# Mutating a minibinder against an SMI1/KNR4 family protein

The target is an SMI1/KNR4 family protein.

Target sequence: MSKINELWNKEKLPTKDGIYFANGESFSFLAEFYPYVFIKKGESFNLVDFLNKNPDCITTIDIFQKIKIQMGGTCLLGEGSHGSEGFIAYISSDEKLNWVIYFEESNPFINAIELPDKFLEVESSANYRIILDLKNPINIVSIKGIEM

Starting binder sequence: VEELEELVEEGEEILEELEEELEDEGADPEEIFELMIELQDNLMEAKALYKEEIRENPDDPELQELGDQIKEIEYKGQVVAFSFEEIFIRRSR

Structure prediction before any mutation:
């Protein structure tokens, strides 16, 4: 069982912006949420090494929405224990985690709409939306302009 | 200034291609999504360079104009993102 699965089963996530795959791969995100929203895939990293060096970088999650995906599986979305966090998780039809996305400063993700071709539009409580491709969830488009 | 001008021109070209693809009912949503990612990357690079150059020459009118152009490209990119959802509505009918 990968480290992310161990945490997920306890309703916990590491507090590093990124995407965590059930196979044990992890990629950081370079993300800004103020004054404008920008999310870019960063480098791969080892989650176990990260947590060994940062044992307190763990949050407890709260699930706000559970959305059944027409082509199979379920998306879960919500927040962490620190108020500004957000996560999006994809669970396969056999109830196993496929991946989870976490952001420290996104604010909670509170709603999502499935689009055709396995795209997902997700709304943050901070009044912006992102679109991700469930087939390749490392690519994320934001729908909120910059503040001057 | 010359490097920033090239980034802004590149951003405008990506935006034009996006707008054309959004009018094409046969366009592949994944290709449009990839162009949207390219626009976001271009805008990030342009903003970073703009901040550095305007810090060094805060009263340069060419830099101020380029800043306004970056802002306009970003606004139009938001319009494209809203239109992207409409493509799925038209195809799903």
């Amino acid at each position: 069982m990968s480290k992310i699965n161990e945490l997920w089963n306890k309703e916990k996530l590491p507090t590093k912006d990124g995407i965590y795959f059930a196979n044990g791969e992890s990629f950081s995100f370079l993300a800004e949420f103020y004054p404008y929203v920008f999310i870019k895939k960063g480098e791969s990293f080892n989650l176990v090494d990260f947590l060994n060096k940062n044992p307190d970088c763990i949050t407890t999650i709260d699930i706000f929405q559970k959305i059944k995906i027409q082509m199979g599986g379920t998306c879960l979305l919500g927040e962490g224990s620190h108020g500004s966090e957000g996560f999006i998780a994809y669970i396969s039809s056999d109830e196993k985690l496929n991946w989870v996305i976490y952001f420290e400063e996104s604010n909670p993700f509170i709603n999502a709409i499935e689009l055709p071709d396995k795209f997902l539009e997700v709304e943050s409580s901070a009044n912006y939306r992102i679109i991700l491709d469930l087939k390749n969830p490392i690519n994320i488009v934001s729908i909120k302009g910059i503040e001057m | 200034v010359e490097e920033l001008e090239e980034l802004v021109e590149e951003g405008e070209e990506i935006l034009e291609e996006l707008e054309e693809e959004l009018e094409d009912e046969g366009a592949d949503p994944e290709e449009i999504f990839e162009l949207m990612i390219e626009l976001q990357d271009n805008l990030m690079e342009a903003k970073a360079l703009y901040k550095e150059e305007i810090r060094e020459n805060p009263d340069d009118p060419e830099l101020q104009e380029l800043g306004d152009q970056i802002k306009e490209i970003e606004y139009k990119g938001q319009v494209v993102a809203f239109s992207f959802e409409e493509i799925f509505i038209r195809r799903s009918r």

Nothing here was tested at the bench, so all structures and effects on binding are computed predictions.

## Round 1: Pro29Leu + Gly77Ala

The Pro29Leu + Gly77Ala variant is predicted to bind more strongly than the starting design, and it becomes the incumbent. Neither site makes much contact: position 29 only grazes the target's Asp117 and Phe119, before and after, and position 77 has no stable partner. Nearby, the binder's Lys47 trades target Tyr36 for a salt bridge with Glu32. Leucine and alanine generally suit helices better than proline and glycine, so helices 2 and 3 may be steadier, but I can't apportion the credit.

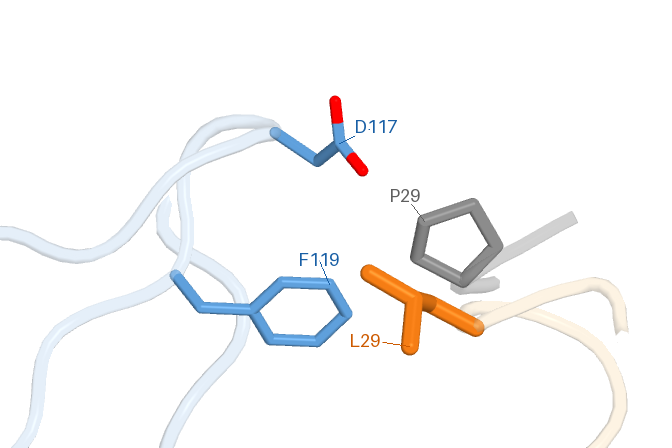
Pro29Leu beside target Asp117 and Phe119, with the old side chain gray, the new one orange and the target's residues blue. Throughout, dashed lines are the polar contacts of just the one model drawn; a bond that most other predictions lack is treated as absent in the text.

## Round 2: Phe82Ile

My reading of the prediction is that Phe82Ile leaves binding essentially unchanged, so we keep the phenylalanine. Its ring, on helix 3, lies along the target from Ile143 to Ile146, whereas isoleucine reaches only Ile146. That broader contact apparently contributes little.

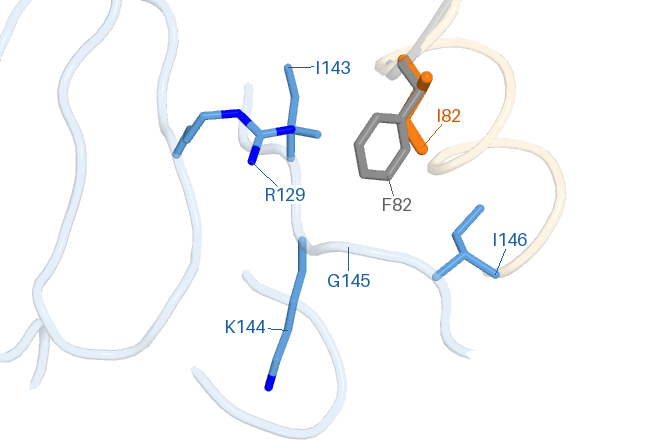
Phe82Ile with target Arg129 and the stretch from Ile143 to Ile146.

## Round 3: Gln78Glu

The Gln78Glu variant is predicted to lose much of its affinity, and it is dropped. In the incumbent, Gln78 on helix 3 rests against target Tyr36 and Lys144 and hydrogen-bonds to the Lys144 backbone. With glutamate, the binder cannot be placed reliably. The shape is nearly the same, but a carboxylate cannot donate a hydrogen bond and is costly to bury, and either could explain the loss.

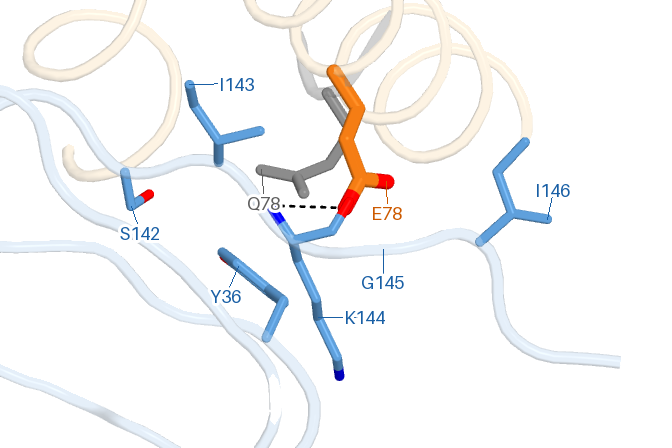
Gln78Glu with target Tyr36 and residues Ser142 to Ile146.

## Round 4: Glu45Asp

Glu45Asp is computed to bind more tightly and is carried forward. The glutamate on helix 2 has no lasting partner, while aspartate forms a salt bridge with target Lys40. The charge is the same, so I suspect the shorter side chain holds it in a better place. The binder's Gln40 also shifts, leaving target Val141 and Ser142 and touching Ile39.

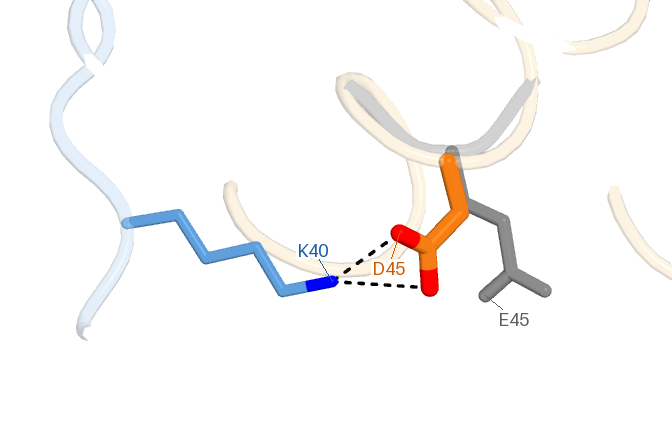
Glu45Asp and target Lys40.

## Round 5: Phe88Arg

Once Phe88Arg is introduced, the design becomes a weaker binder in the model, and the incumbent stays. Phe88, late in helix 3, covers a hydrophobic patch made of target Leu115, Pro116 and Phe119. Arginine retains only Leu115, and the binder's Phe33 loses target Ile131 and Leu132. A flexible, charged chain is probably a poor substitute for a flat ring here.

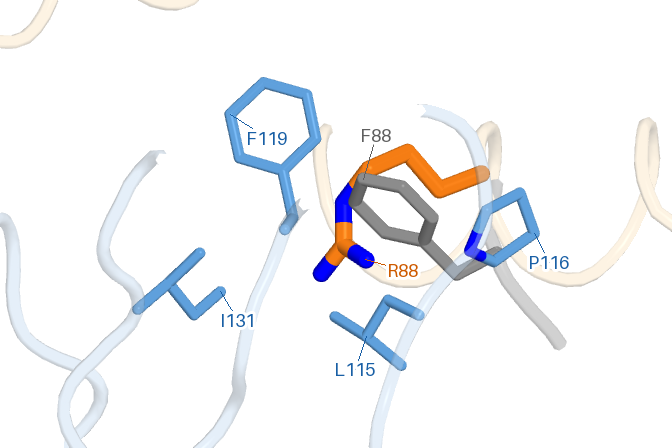
Phe88Arg with target Leu115, Pro116, Phe119 and Ile131.

## Round 6: Met44Asn

Consider Met44Asn. Relative to the incumbent, predicted affinity is sharply lowered, and we discard it. Met44 extends from helix 2 across two target strands, touching Leu30 through Glu32 and Phe38 through Lys40. The asparagine variant has no dependable docked arrangement. Asparagine is short and polar, so it likely neither fills this space nor suits the leucine and phenylalanine lining it.

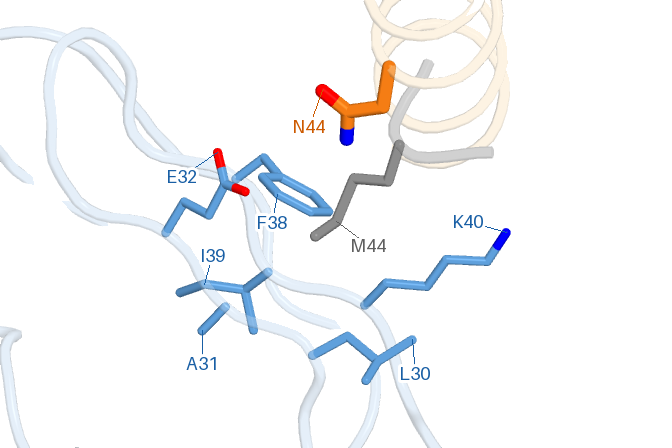
Met44Asn with target Leu30, Ala31, Glu32, Phe38, Ile39 and Lys40.

## Round 7: Ile89Tyr

The Ile89Tyr variant is expected to bind more strongly than the incumbent, which it replaces. Isoleucine, near the end of helix 3, makes no consistent contact. Tyrosine is longer and carries a hydroxyl, and it hydrogen-bonds to target Glu121. That added polar contact at the rim is the likely source of the gain.

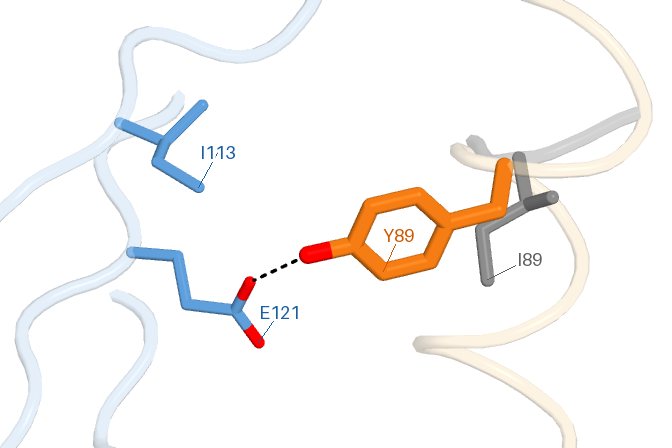
Ile89Tyr with target Ile113 and Glu121.

## Round 8: Gln78Asn

My guess, going by the prediction, is that Gln78Asn strengthens binding, and it joins the incumbent. Like glutamine, asparagine touches target Tyr36 and hydrogen-bonds to the Lys144 backbone. The difference appears elsewhere along helix 3, where Ala77 now meets target Phe38, Phe84 meets Phe119, and Glu85 meets Ile131. Perhaps the shorter amide lets the helix sit closer while preserving the donor that glutamate lacks.

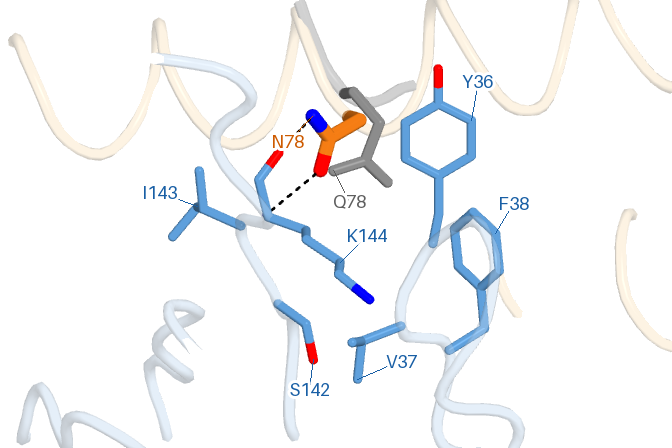
Gln78Asn with target Tyr36 to Phe38 and Ser142 to Lys144.

## Round 9: Glu30Gln

The Glu30Gln variant is expected to keep about the incumbent's affinity, and it is not adopted. Glu30, at the start of helix 2, forms a salt bridge with target Lys135, while glutamine merely brushes Phe119, Asp133 and Lys135. The bridge seems worth little, possibly because the target's nearby Asp133 offsets the attraction.

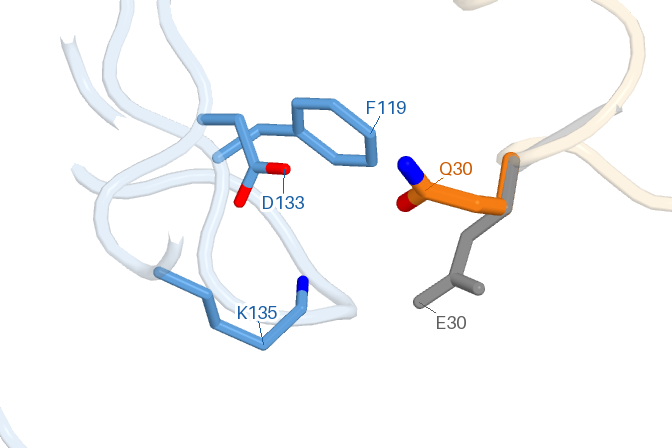
Glu30Gln with target Phe119, Asp133 and Lys135.

## Round 10: Met44Val

Met44Val is computed to bind more weakly, so methionine stays. Of methionine's current target partners, Leu30, Glu32, Phe38 and Lys40, valine holds only Lys40. It does less predicted harm than asparagine, which fits a preference for nonpolar side chains, but it appears too short to span the site.

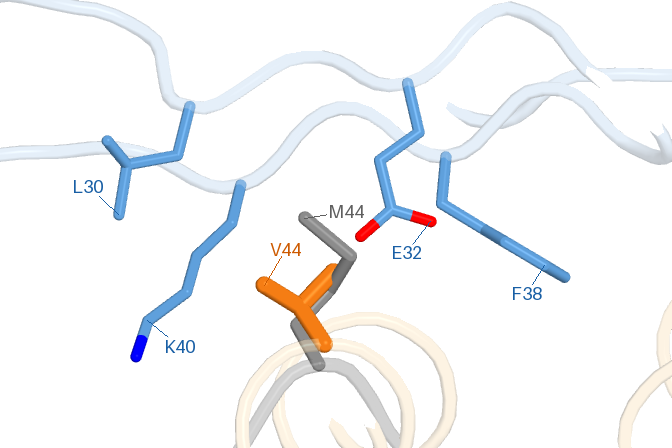
Met44Val with target Leu30, Glu32, Phe38 and Lys40.

## Round 11: Phe84Glu

With Phe84Glu introduced, the design becomes a far weaker binder by prediction, and the mutation is rejected. Phe84 sits a helical turn from Phe88 and lies against target Phe119 and Ile131. The glutamate variant yields no trustworthy complex. I read this as the cost of removing a ring and putting a charge on a hydrophobic surface.

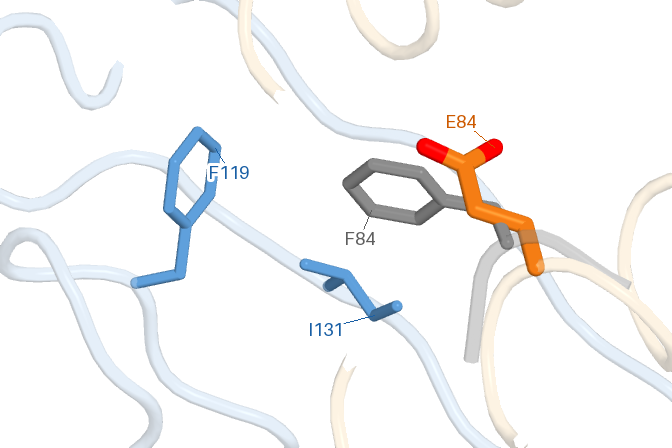
Phe84Glu with target Phe119 and Ile131.

## Round 12: Glu38Asp + Asp41Gly

Consider Glu38Asp + Asp41Gly, both on helix 2. Modelled affinity is lowered, and neither is kept. Position 38 stays clear of the target with either acid. Asp41 leans on target Lys40, a contact that glycine all but loses, and the binder's Gln40 swaps its backbone hydrogen bonds with target Ile39 and Ile140 for one with Ser142. Both new residues are also poorer helix formers, so I can't assign the loss to either alone.

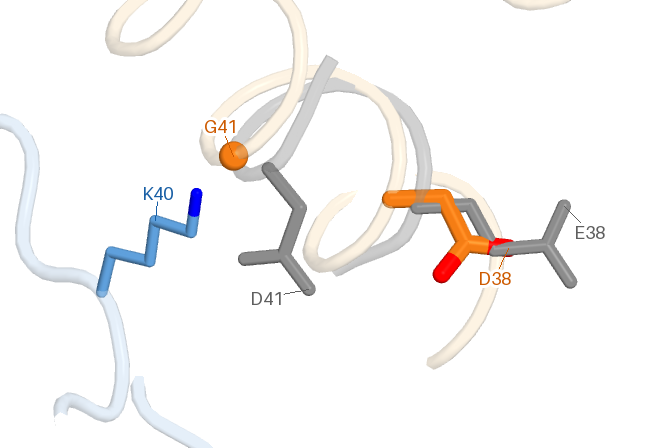
Asp41Gly and Glu38Asp, with target Lys40.

## Round 13: Glu74Asp

The Glu74Asp variant is predicted to bind far more weakly, leaving the incumbent in place. Glu74 on helix 3 lies against target Tyr36 and Phe38, despite being near the like-charged Glu32. Aspartate keeps only Tyr36, and the binder's Gln40 loses its hold on target Ile39. Glutamate's extra methylene may be needed to reach Phe38, though the contacts don't fully explain so large a drop.

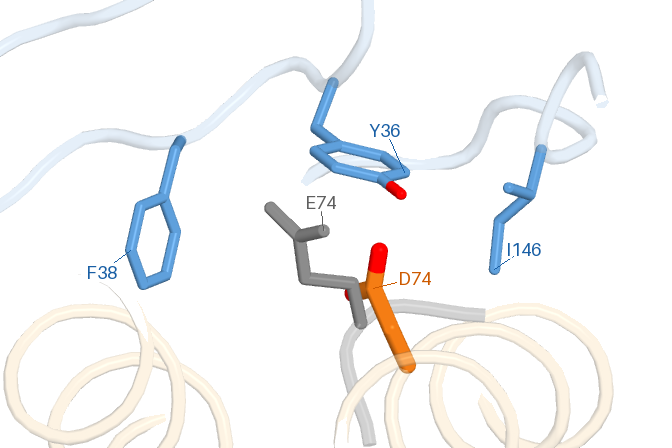
Glu74Asp with target Tyr36, Phe38 and Ile146.

## Round 14: Phe84Leu + Phe88Val

My reading of the prediction is that Phe84Leu + Phe88Val greatly weakens binding, so both rings stay. Leu84 loses target Phe119 and Ile131 and finds no stable replacement, while Val88 keeps Leu115 but gives up Pro116 and Phe119. Both residues are still hydrophobic, which suggests that the patch also needs size or aromatic shape. Each mutation's share of the loss is unresolved.

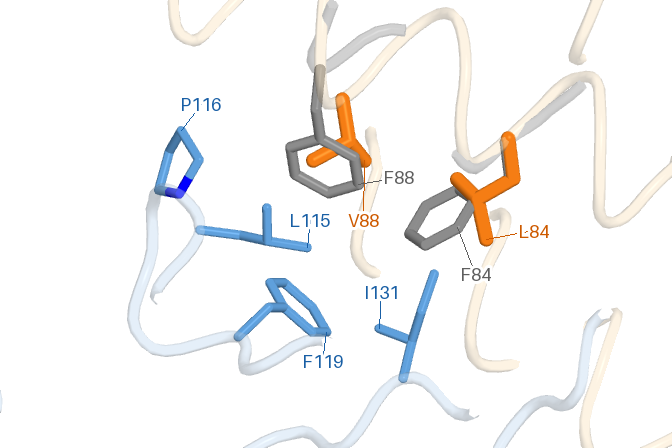
Phe88Val and Phe84Leu with target Leu115, Pro116, Phe119 and Ile131.

## Round 15: Met44Ile

The Met44Ile variant is predicted to lose affinity and is set aside. Isoleucine contacts target Phe38, Ile39 and Lys40 but misses Leu30 and Glu32 on the neighbouring strand. Like valine, it branches close to the backbone and falls short, so methionine's long, flexible chain seems to be what bridges the strands.

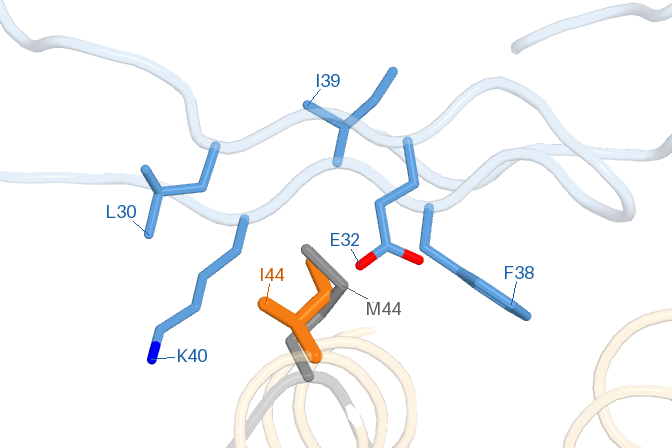
Met44Ile with target Leu30, Glu32, Phe38, Ile39 and Lys40.

## Round 16: Phe33Glu

Phe33Glu is computed to bind much more weakly, and the incumbent stands. Phe33 on helix 2 nestles among target Phe119, Ile131, Leu132, Asp133, Asn139 and Val141. With glutamate, no convincing binding mode emerges. The mutation probably strips out a hydrophobic anchor while pushing a negative charge toward Asp133.

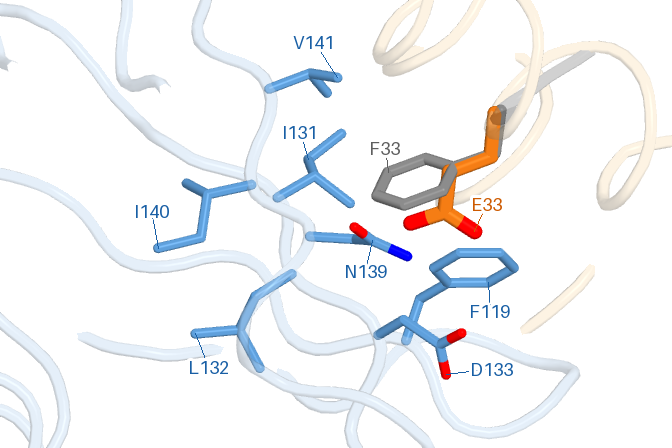
Phe33Glu, laid onto the earlier design's pose, with target Phe119, Ile131 to Asp133 and Asn139 to Val141.

## Round 17: Met36Leu + Met44Val

Once Met36Leu + Met44Val is introduced, the design is expected to be a weaker binder, and we keep both methionines. On helix 2, Leu36 preserves the contact with target Val141. Val44 touches target Phe38 and Lys40 but loses Leu30 and Glu32, and the binder's Gln40 again exchanges its backbone partners for Ser142. Met44Val alone already lowers predicted affinity, so it could account for this result, and Leu36 offers no evident rescue.

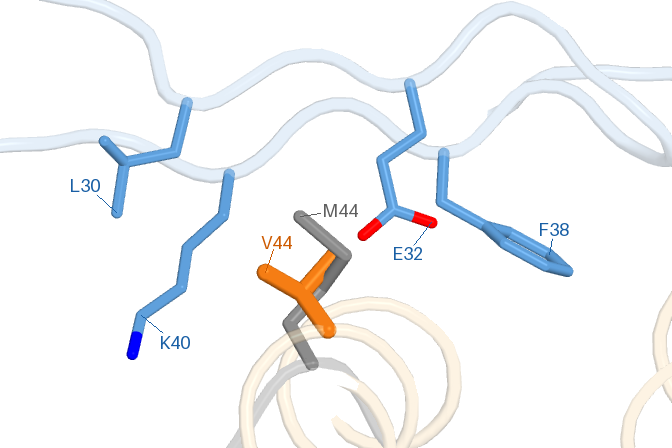
Met44Val with target Leu30, Glu32, Phe38 and Lys40.

## What this target wants from a binder

The best design is the incumbent from round 8, carrying Pro29Leu + Glu45Asp + Gly77Ala + Gln78Asn + Ile89Tyr. It is predicted to bind far better than the start, through a confidently modelled interface.

Final binder sequence: VEELEELVEEGEEILEELEEELEDEGADLEEIFELMIELQDNLMDAKALYKEEIRENPDDPELQELGDQIKEIEYKANVVAFSFEEIFYRRSR

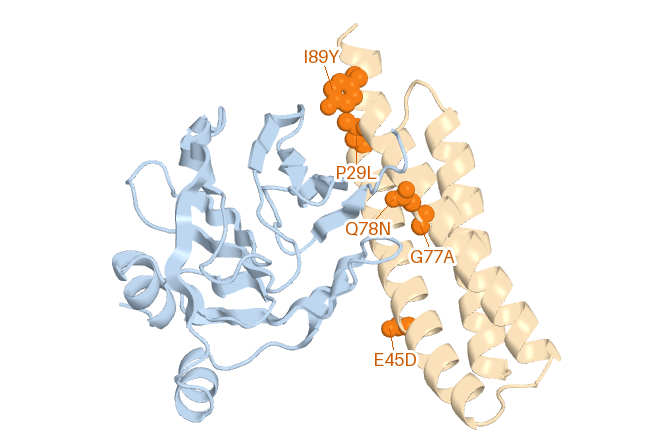
The whole final complex, with the target pale blue, the binder pale orange and the side chains that differ from the start as orange spheres.

The predictions favor large hydrophobic side chains on helices 2 and 3. The binder's Phe33, Phe84 and Phe88 gather around target Phe119 and cover the adjoining surface, including Leu115, Pro116 and Ile131. At binder position 44, methionine spans target Leu30 and Phe38 and outperforms every shorter residue tried.

Among polar residues, the predictions are sensitive to length. They favor a neutral amide at binder position 78, preferably asparagine, for the target's Lys144 backbone, and glutamate at 74 against Tyr36 and Phe38. They also favor aspartate at 45 to pair with target Lys40, and tyrosine at 89 to reach Glu121. The binder's Leu29 and Ala77 help as a pair, perhaps by supporting the helices, while positions 30 and 82 tolerate the substitutions tried.

The changes to avoid, on these predictions, are charge at binder positions 33, 78, 84 or 88, shorter side chains at 44 or 74, shrinking the rings at 84 and 88 together, and combining Asp38 with Gly41.